# Reshaping an antibody Fv against a Myxococcus DsbA family protein

Our target is a DsbA family protein from Myxococcus, possibly a single domain of it: MSPRTKRYTRKDLRLEWRPLDWDPEGASRCAECGPRHTLYVDPPARRSDLWRWGLHDGVPSQGGRGWLVTSGFMAEAGTLLQAQGMAEEAVRTLAEGLLAALNGGAR

Our starting binder is an antibody Fv: VH: QVQLVQSGSELKKPGASVKVSCKASEYIRYFFIINWVKQAPGQGFEWMGWISFHYGNPTYAQGFTGRFVFSLDTSVSTAYLQISSLKAEDTATYYCANQEFDDLEYWGQGTTVTVSS VL: DVVMTQTPPSLPVNPGEPASISCRSSQSDPLLLILAEYHWYLQKPGQSPQLLIYKVSNRASGVPDRFSGSGSGTDFTLKISWVEAEDVGVYFCSQYFRGTVTFGGGTKLEIK

Structure prediction before any mutation:
């Protein structure tokens, strides 16, 4: 366990999270992230005791997730709120990396 | 644990059609993508594309956009690969594999299609 | 059009010895370097493939510690710290990039 694991609160979240339209009673949540991407968090499942996050190219109104752009696991076991916070941070890190790559890297 | 069970191997003549089924042992509600993969005898793998139980149209790899059709029957958690106008070069083992993320975690047992006159 | 090049195509090894298999992507596009993911599969004789390593270095469930993956950029390596008879088969790397899967040509591991 990292000695400084960030603890997210609801006020830390920047996206509007909601249940999946096609599975409102399930544990998964999604948040639209720009005009064509949606961020998902899924509860622990077959391969891991950890929440998972995934960034998809698609919006829920299309009836599904769309194709997976990238994904990851939480660094440690946690709650839905922690999974959402980490998912948003992961997307921020990805966006910063992509921007840096387009600008020719760090100066 | 997901298991993928494919239909039995088939012997076909050139010009015929074949439809391979791939049944999932459980319904994976919201991110279940079936990839199709061709392995010609003694060869490596060719990715043919994928279809999602929950997303719109199938995606076909280059070279598999013509005679190859992916379809679904979600009521029985089954994906299908149909190959029309069979050619000798279609002789191969065809695998379905599930994708929840970016890897192919579970594979069916394979269906060998043999095309000979 | 990405090509995944594996070396060697055939790898005879004595039991108990280490083995190393390399995989290289033909493209170094900045988006590919950030968004692509790399995996390893094993097809044992007469069987369907099984996932060994996902996302470069993560062992799939049930895969022994003697298997490890590493790499970055366009160059990736699968290592077996000591080979056992049950490791015989064909090893494949793969790339996932924005919905597209590309396989390497395979490496046949054999016992000498």
């Amino acid at each position: 366990m990292s000695p400084r694991t960030k603890r997210y609160t609801r006020k830390d979240l920047r996206l509007e999270w909601r249940p999946l339209d096609w599975d409102p009673e399930g544990a998964s949540r999604c948040a639209e992230c720009g005009p064509r991407h949606t961020l998902y968090v899924d509860p622990p499942a077959r391969r891991s005791d950890l929440w998972r996050w995934g960034l998809h190219d698609g919006v829920p109104s299309q009836g599904g997730r769309g194709w997976l752009v990238t994904s990851g696991f939480m660094a440690e076991a946690g709650t839905l709120l922690q999974a959402q916070g980490m998912a948003e941070e992961a997307v921020r890190t990805l966006a910063e990396g992509l921007l840096a790559a387009l600008n020719g890297g760090a100066r | 644990q997901v298991q993928l069970v494919q239909s039995g191997s088939e012997l076909k003549k050139p010009g015929a059609s074949v439809k391979v089924s791939c049944k999932a042992s459980e319904y994976i509600r919201y991110f279940f993508i079936i990839n199709w993969v061709k392995q010609a005898p003694g060869q490596g793998f060719e990715w043919m594309g994928w279809i999602s139980f929950h997303y719109g149209n199938p995606t076909y790899a280059q070279g598999f956009t013509g005679r190859f059709v992916f379809s679904l029957d979600t009521s029985v958690s089954t994906a299908y690969l149909q190959i029309s106008s069979l050619k000798a070069e279609d002789t191969a083992t065809y695998y379905c594999a599930n994708q929840e993320f970016d890897d192919l975690e579970y594979w069916g047992q394979g269906t060998t299609v043999t095309v000979s006159s | 059009d990405v090509v995944m090049t594996q070396t060697p195509p055939s790898l005879p090894v004595n039991p108990g010895e280490p083995a190393s298999i390399s995989c290289r992507s033909s493209q170094s596009d900045p988006l590919l370097l950030i968004l692509a993911e790399y995996h390893w599969y094993l097809q044992k004789p007469g069987q369907s493939p099984q996932l060994l390593i996902y996302k470069v270095s993560n062992r799939a469930s049930g895969v022994p510690d003697r298997f490890s993956g590493s790499g970055s950029g366009t160059d990736f390596t699968l290592k077996i710290s000591w080979v056992e008879a049950e490791d015989v088969g064909v090893y494949f790397c793969s790339q996932y990039f924005r919905g597209t899967v590309t396989f390497g040509g395979g490496t046949k591991l054999e016992i000498k």

Heavy-chain residues carry the prefix H:, light-chain residues L:, and target residues none. Numbering is sequential along each chain.

Let's look at the site. The heavy chain faces the arginines R46, R47, R52 and R65, along with H56 and W67. The light chain reaches the strand from W67 to S71 and the helix bearing L94 and L98.

Nothing here is measured: every structure and outcome comes from a prediction model. Each round makes several replacements in the template, our best design so far, and is compared with it.

## Round 1: H:E105D, L:I34V, L:G99W

H:E105 in CDR-H3 forms a salt bridge with R47. L:I34 rests against L98, and L:G99 grazes W67.

The variant is predicted to bind more weakly, so we keep the template. It has no reliable modelled placement, leaving us no contacts to read. Shorter side chains may fall short of R47 and L98, or tryptophan may crowd the glycine's niche.

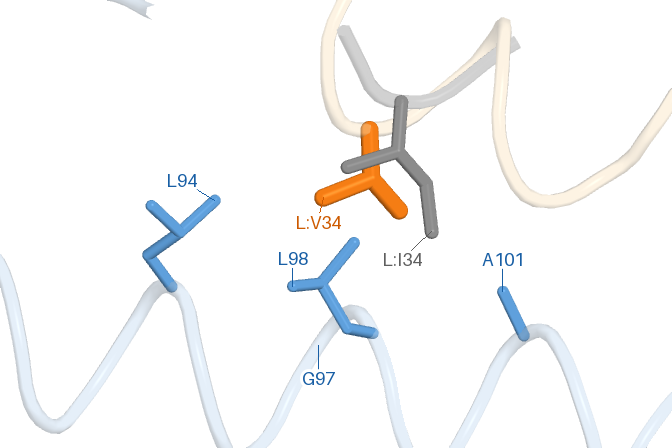
L:I34V beside L94, G97, L98 and A101, with the old side chain gray, the new one orange and target residues blue. Throughout, dashed lines are the polar contacts of just the one model drawn; the discussion ignores those that don't recur across predictions.

## Round 2: H:Y30S, H:F101Y, L:K55N

H:Y30 brushes D23 and R65, H:F101 lies against R47 and R52, and L:K55 hydrogen-bonds to the S71 backbone.

Predicted affinity is lower, and the template stands. Again the complex is too uncertain to interpret, so we cannot separate the removed ring, the added hydroxyl and the lost charge.

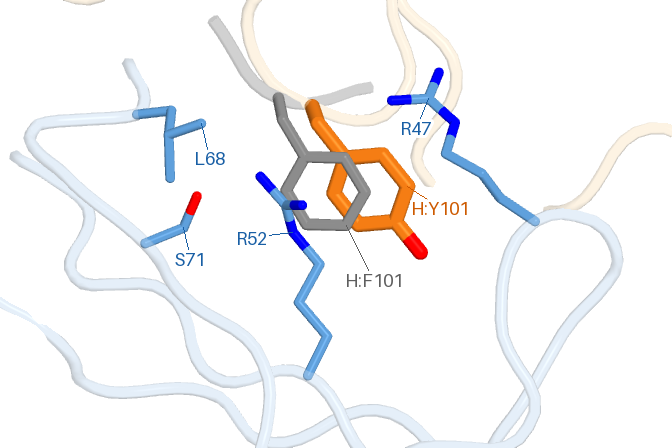
H:F101Y with R47, R52, L68 and S71.

## Round 3: H:E105D, L:L35F, L:G99I

We revisit H:E105, bridged to R47, and L:G99, beside W67. L:L35 in CDR-L1 touches L94.

This is a predicted loss, with no dependable binding geometry, and we set it aside. Like round 1, it shortens H:E105 and fills the space at L:G99, so either could be responsible, as could the new ring.

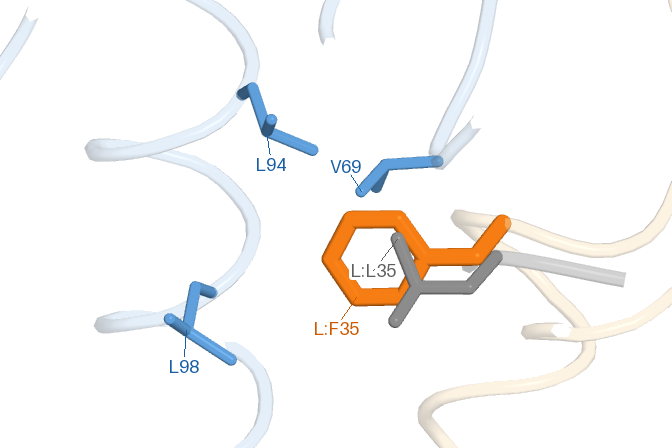
L:L35F near V69, L94 and L98.

## Round 4: H:E26W, H:D103L

H:E26 has no lasting hold on the target, while H:D103 pairs with R47.

Predicted binding is reduced, and neither replacement stays. The model cannot place this variant with confidence. Leucine cannot balance an arginine's charge, which may matter, though two acids disappear together.

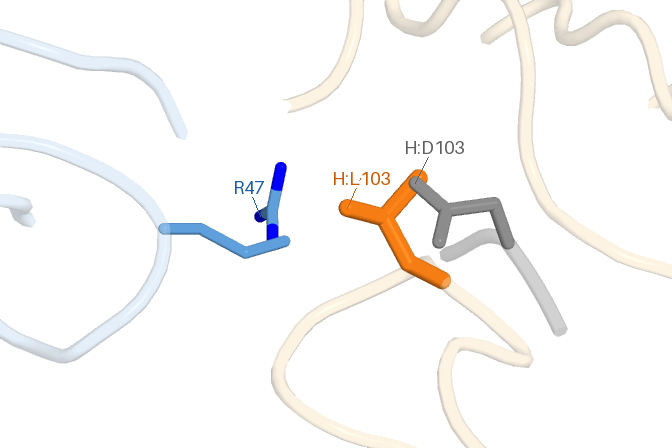
H:D103L next to R47.

## Round 5: H:I28E, H:S52D

Neither H:I28 in CDR-H1 nor H:S52 in CDR-H2 consistently touches the target.

The pair is predicted to bind more tightly and becomes the template. H:E28 forms a salt bridge with R46, and H:D52 just reaches G64 and R65. Elsewhere, H:E105 also pairs with R46, H:N57 bonds to the G63 backbone, and H:Y30 meets S28. Extra negative charge probably suits this arginine-rich surface.

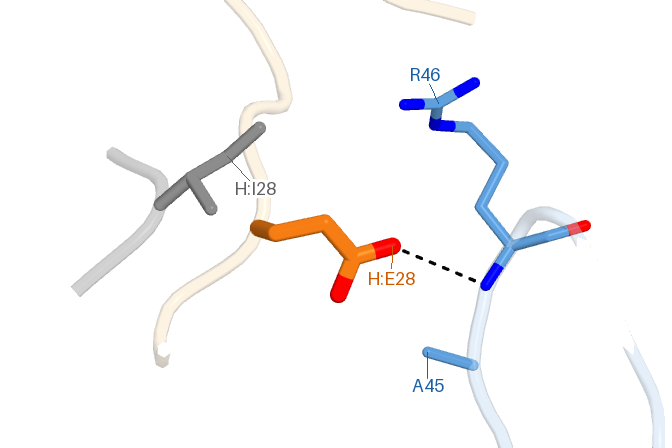
H:I28E with A45 and R46.

## Round 6: H:Y55Q, H:D103S

H:Y55 lies across W22, G63 and G64, and H:D103 still pairs with R47.

Predicted affinity falls, so the template holds. H:Q55 hydrogen-bonds to the backbone of Q62 and G63 but leaves W22, and H:S103 lets go of R47. H:Y30 and H:E100 pick up R52, while H:E105 loses R46. The new polar contacts apparently do not repay the lost aromatic surface and charge pairing.

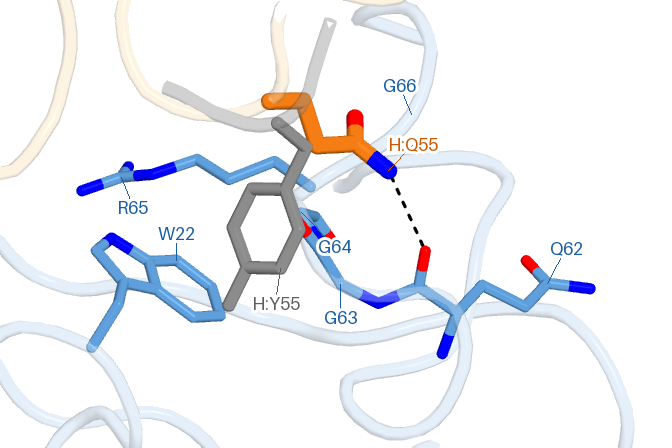
H:Y55Q among W22 and the loop from Q62 to G66.

## Round 7: H:W50F, H:Y106W

H:W50 sits against G66 and W67, and H:Y106 skims R46.

The design is predicted to bind more weakly and is dropped. Neither new ring keeps a stable contact, and H:Y55 shifts from W22 toward Q62. Phenylalanine may be too small to span the gap that tryptophan fills, although the other replacement could contribute.

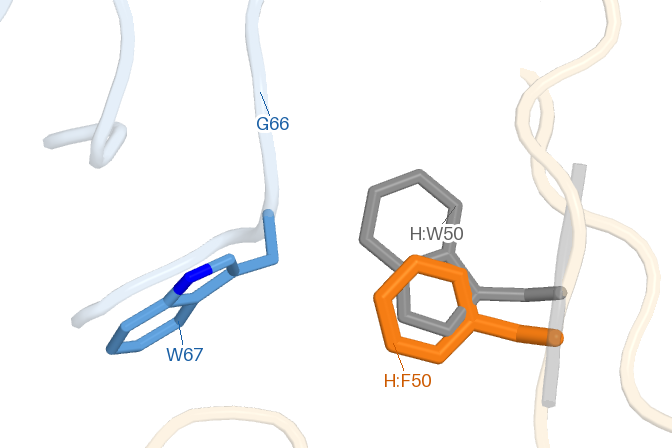
H:W50F facing G66 and W67.

## Round 8: H:N57D, H:D102Y

H:N57 hydrogen-bonds to the backbone of Q62 and G63. H:D102 lightly touches L68.

We get a predicted loss and retain the template. H:D57 disengages, and H:Y102 reaches F73, but the salt bridges from H:E100 to R46 and H:D103 to R47 vanish. Perhaps the added ring displaces its acidic neighbours in CDR-H3.

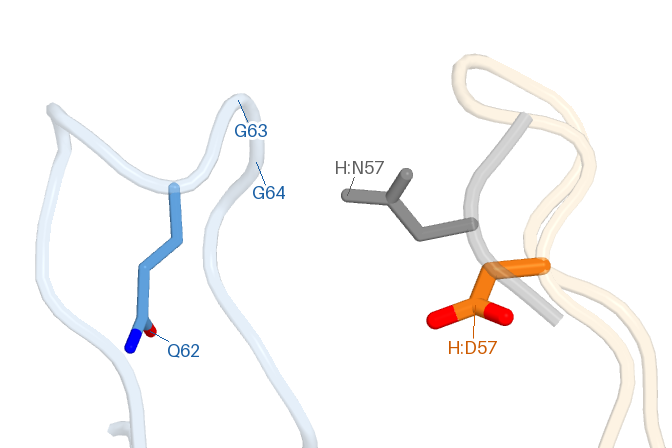
H:N57D beside Q62, G63 and G64.

## Round 9: H:F32K, H:I33Y

These adjacent CDR-H1 residues have no persistent target contact.

Predicted affinity is much higher, and both enter the template. H:K32 forms a salt bridge with D42 and lies against H56 and R65. H:Y33 nestles among H56, R65 and G66, hydrogen-bonding to H56 and the backbone of G66 and L68. H:D52 and H:H54 now engage R65, while H:F31 leaves H56.

The likely lesson is that two idle positions now offer both reach and polar tips that find partners. We cannot divide the credit between them.

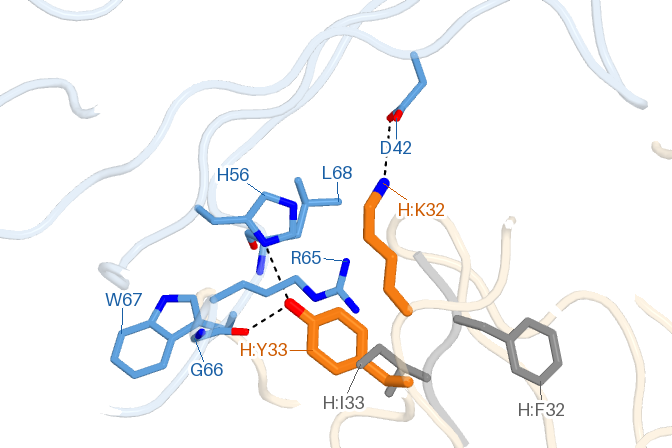
H:I33Y and H:F32K with D42, H56, R65, G66, W67 and L68.

## Round 10: H:F31G, L:Y96I

H:F31 now only brushes R65. L:Y96 in CDR-L3 leans on L68 and hydrogen-bonds to its backbone.

Predicted binding is sharply reduced, and we discard both. No trustworthy complex emerges. Isoleucine lacks the hydroxyl for that bond, and glycine may loosen CDR-H1, but both explanations are conjecture.

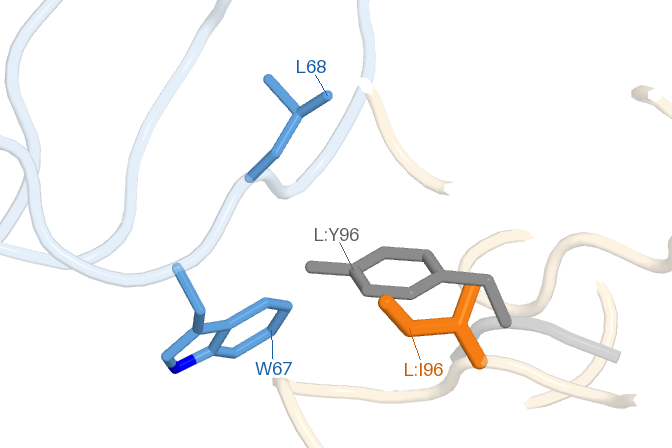
L:Y96I near W67 and L68.

## Round 11: H:F31N, H:Y55M, L:R98N

H:F31 is at the edge of R65, H:Y55 covers W22, G64 and R65, and L:R98 lies along W67.

The result is a large predicted loss, leaving the template in place. H:N31 loses touch, H:M55 keeps W22, and L:N98 adds a hydrogen bond to W67. Meanwhile, H:D52 trades its R65 salt bridge for a backbone bond, and H:H54 releases R65. Removing the rings may unsettle the arrangement around that arginine.

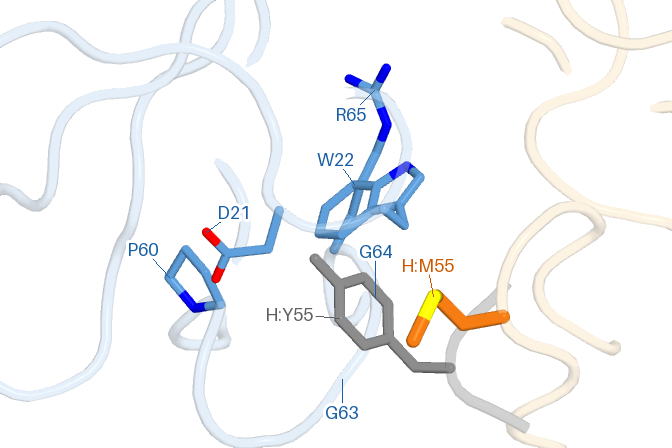
H:Y55M with D21, W22, P60, G63, G64 and R65.

## Round 12: H:N57E, H:F101W, L:K55P

H:N57 bonds to the G63 backbone and L:K55 to that of S71. H:F101 contacts R47, R52 and F73.

Predicted binding is improved, and all three join the template. H:W101 keeps those partners and adds S48. H:E57 merely grazes G63, and L:P55 makes no lasting contact. H:Y27 gains R46 and L:L35 gains T70, although H:Y33 loses its bond to L68 and H:H54 its bond to R65.

The broader ring and more negative net charge plausibly suit the arginines. Evidently, this combination can spare the backbone bonds of H:N57 and L:K55.

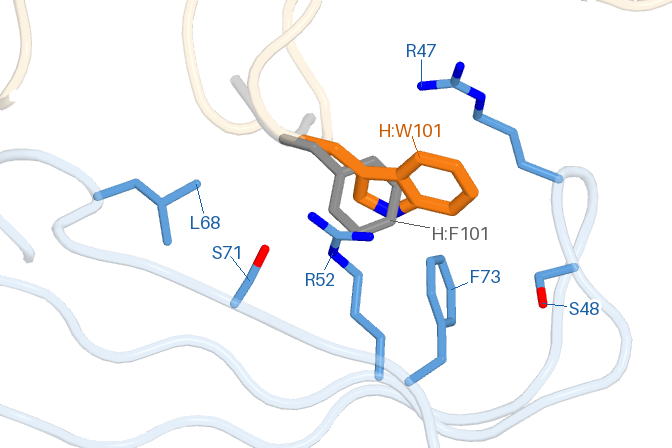
H:F101W among R47, S48, R52, L68, S71 and F73.

## Round 13: H:K32F, H:E100D, L:R98M

H:K32 pairs with D42, though it also sits close to the like-charged R65. H:E100 pairs with R46, and L:R98 touches W67.

Predicted affinity is lower, so we carry nothing forward. H:F32 bonds to R65 through its own backbone, H:D100 switches to R47, and L:M98 stays on W67. H:W101 gains D42, W53 and G54, but CDR-H1 loses contacts with A45, R46 and G66. The original salt bridges may be worth more than relief from the repulsion.

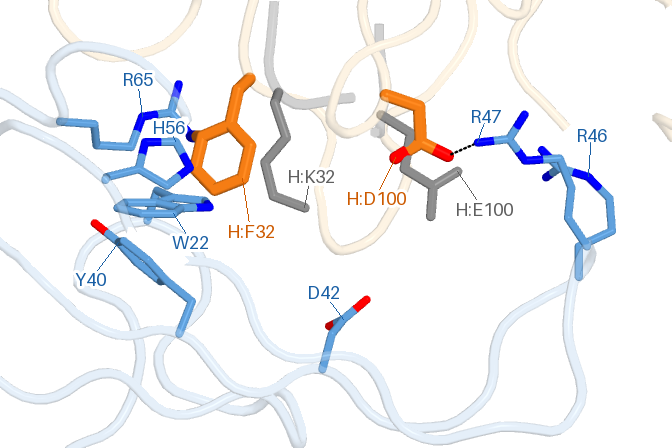
H:K32F and H:E100D with W22, Y40, D42, R46, R47, H56 and R65.

## Round 14: H:E100L, L:P30Y, L:R98F

H:E100 bridges to R46, L:P30 just meets A101, and L:R98 rests on W67.

This variant is predicted to bind far more weakly, and the template remains. H:L100 only skims R47, L:Y30 finds no steady partner, and L:F98 keeps W67. L:I34 also comes away from L98. Losing the acid probably hurts, and removing proline may reshape CDR-L1.

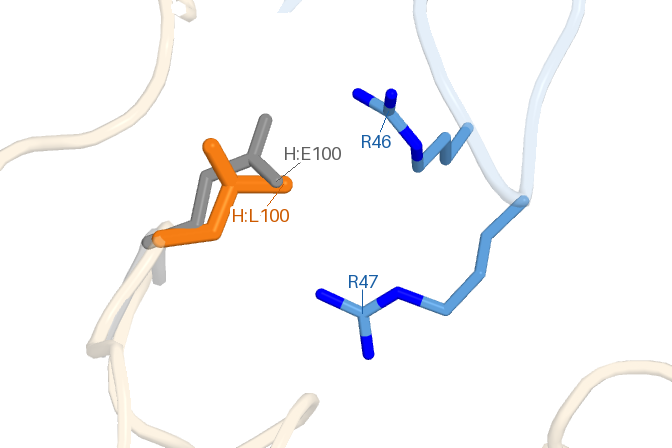
H:E100L beside R46 and R47.

## Round 15: H:D103Y, L:I34V, L:G99R

H:D103 pairs with R47, L:I34 contacts L98, and L:G99 lies at the fringe of W67 and L68.

We see a large predicted loss and keep the template. The placement is too doubtful to reveal contacts. Removing an acid while adding an arginine plausibly works against this positive surface, but each position has only been changed in company.

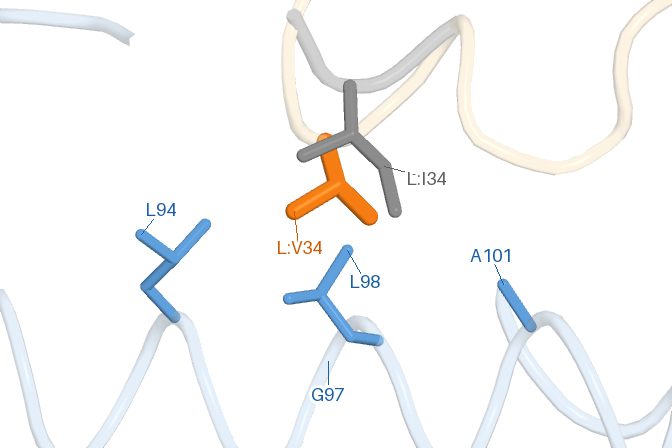
L:I34V with L94, G97, L98 and A101.

## What the predictions favor

The best design comes from round 12: VH: QVQLVQSGSELKKPGASVKVSCKASEYERYFKYINWVKQAPGQGFEWMGWIDFHYGEPTYAQGFTGRFVFSLDTSVSTAYLQISSLKAEDTATYYCANQEWDDLEYWGQGTTVTVSS VL: DVVMTQTPPSLPVNPGEPASISCRSSQSDPLLLILAEYHWYLQKPGQSPQLLIYPVSNRASGVPDRFSGSGSGTDFTLKISWVEAEDVGVYFCSQYFRGTVTFGGGTKLEIK

It carries H:I28E, H:F32K, H:I33Y, H:S52D, H:N57E, H:F101W and L:K55P. Its predicted affinity is much higher than the starting Fv's, and its modelled interface is confident.

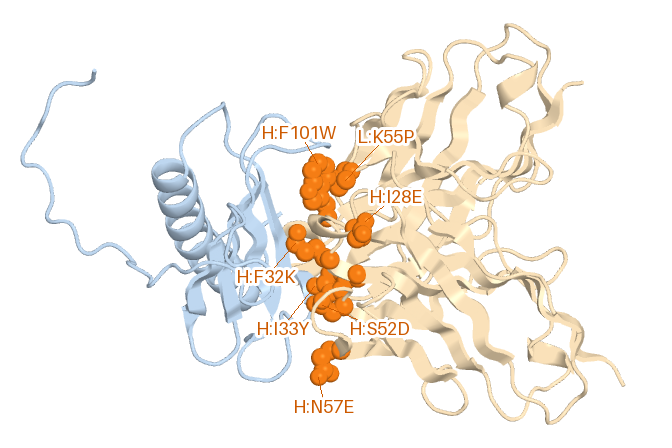
The whole final complex, with the target pale blue, the binder pale orange and side chains that differ from the start as orange spheres.

So what does this target want? The predictions favor acids facing its arginines: H:E100 at R46, H:D103 at R47, H:E105 at both, and H:D52 at R65. H:E28 stays, though its salt bridge does not persist. Positive side chains fit where they meet an acid, as H:K32 does at D42 and H:R29 at D23.

They also favor large aromatics: H:W101 against R47, R52 and F73, H:W50 at W67, and H:Y55 at W22. Tyrosines H:Y33 and L:Y96 combine packing with hydrogen bonds, at H56 and G66 and at L68 respectively. In CDR-L1, aliphatic L:L31, L:I34 and L:L35 cover L98, V69 and T70.

The predictions argue against neutralizing or shortening the arginine-bound acids, shrinking those aromatics, removing the H:F31 ring, or adding bulk at L:G99. Replacing L:R98 also accompanies only predicted losses, even though its W67 contact survives. Since every round combines replacements, these preferences are inferences about each position.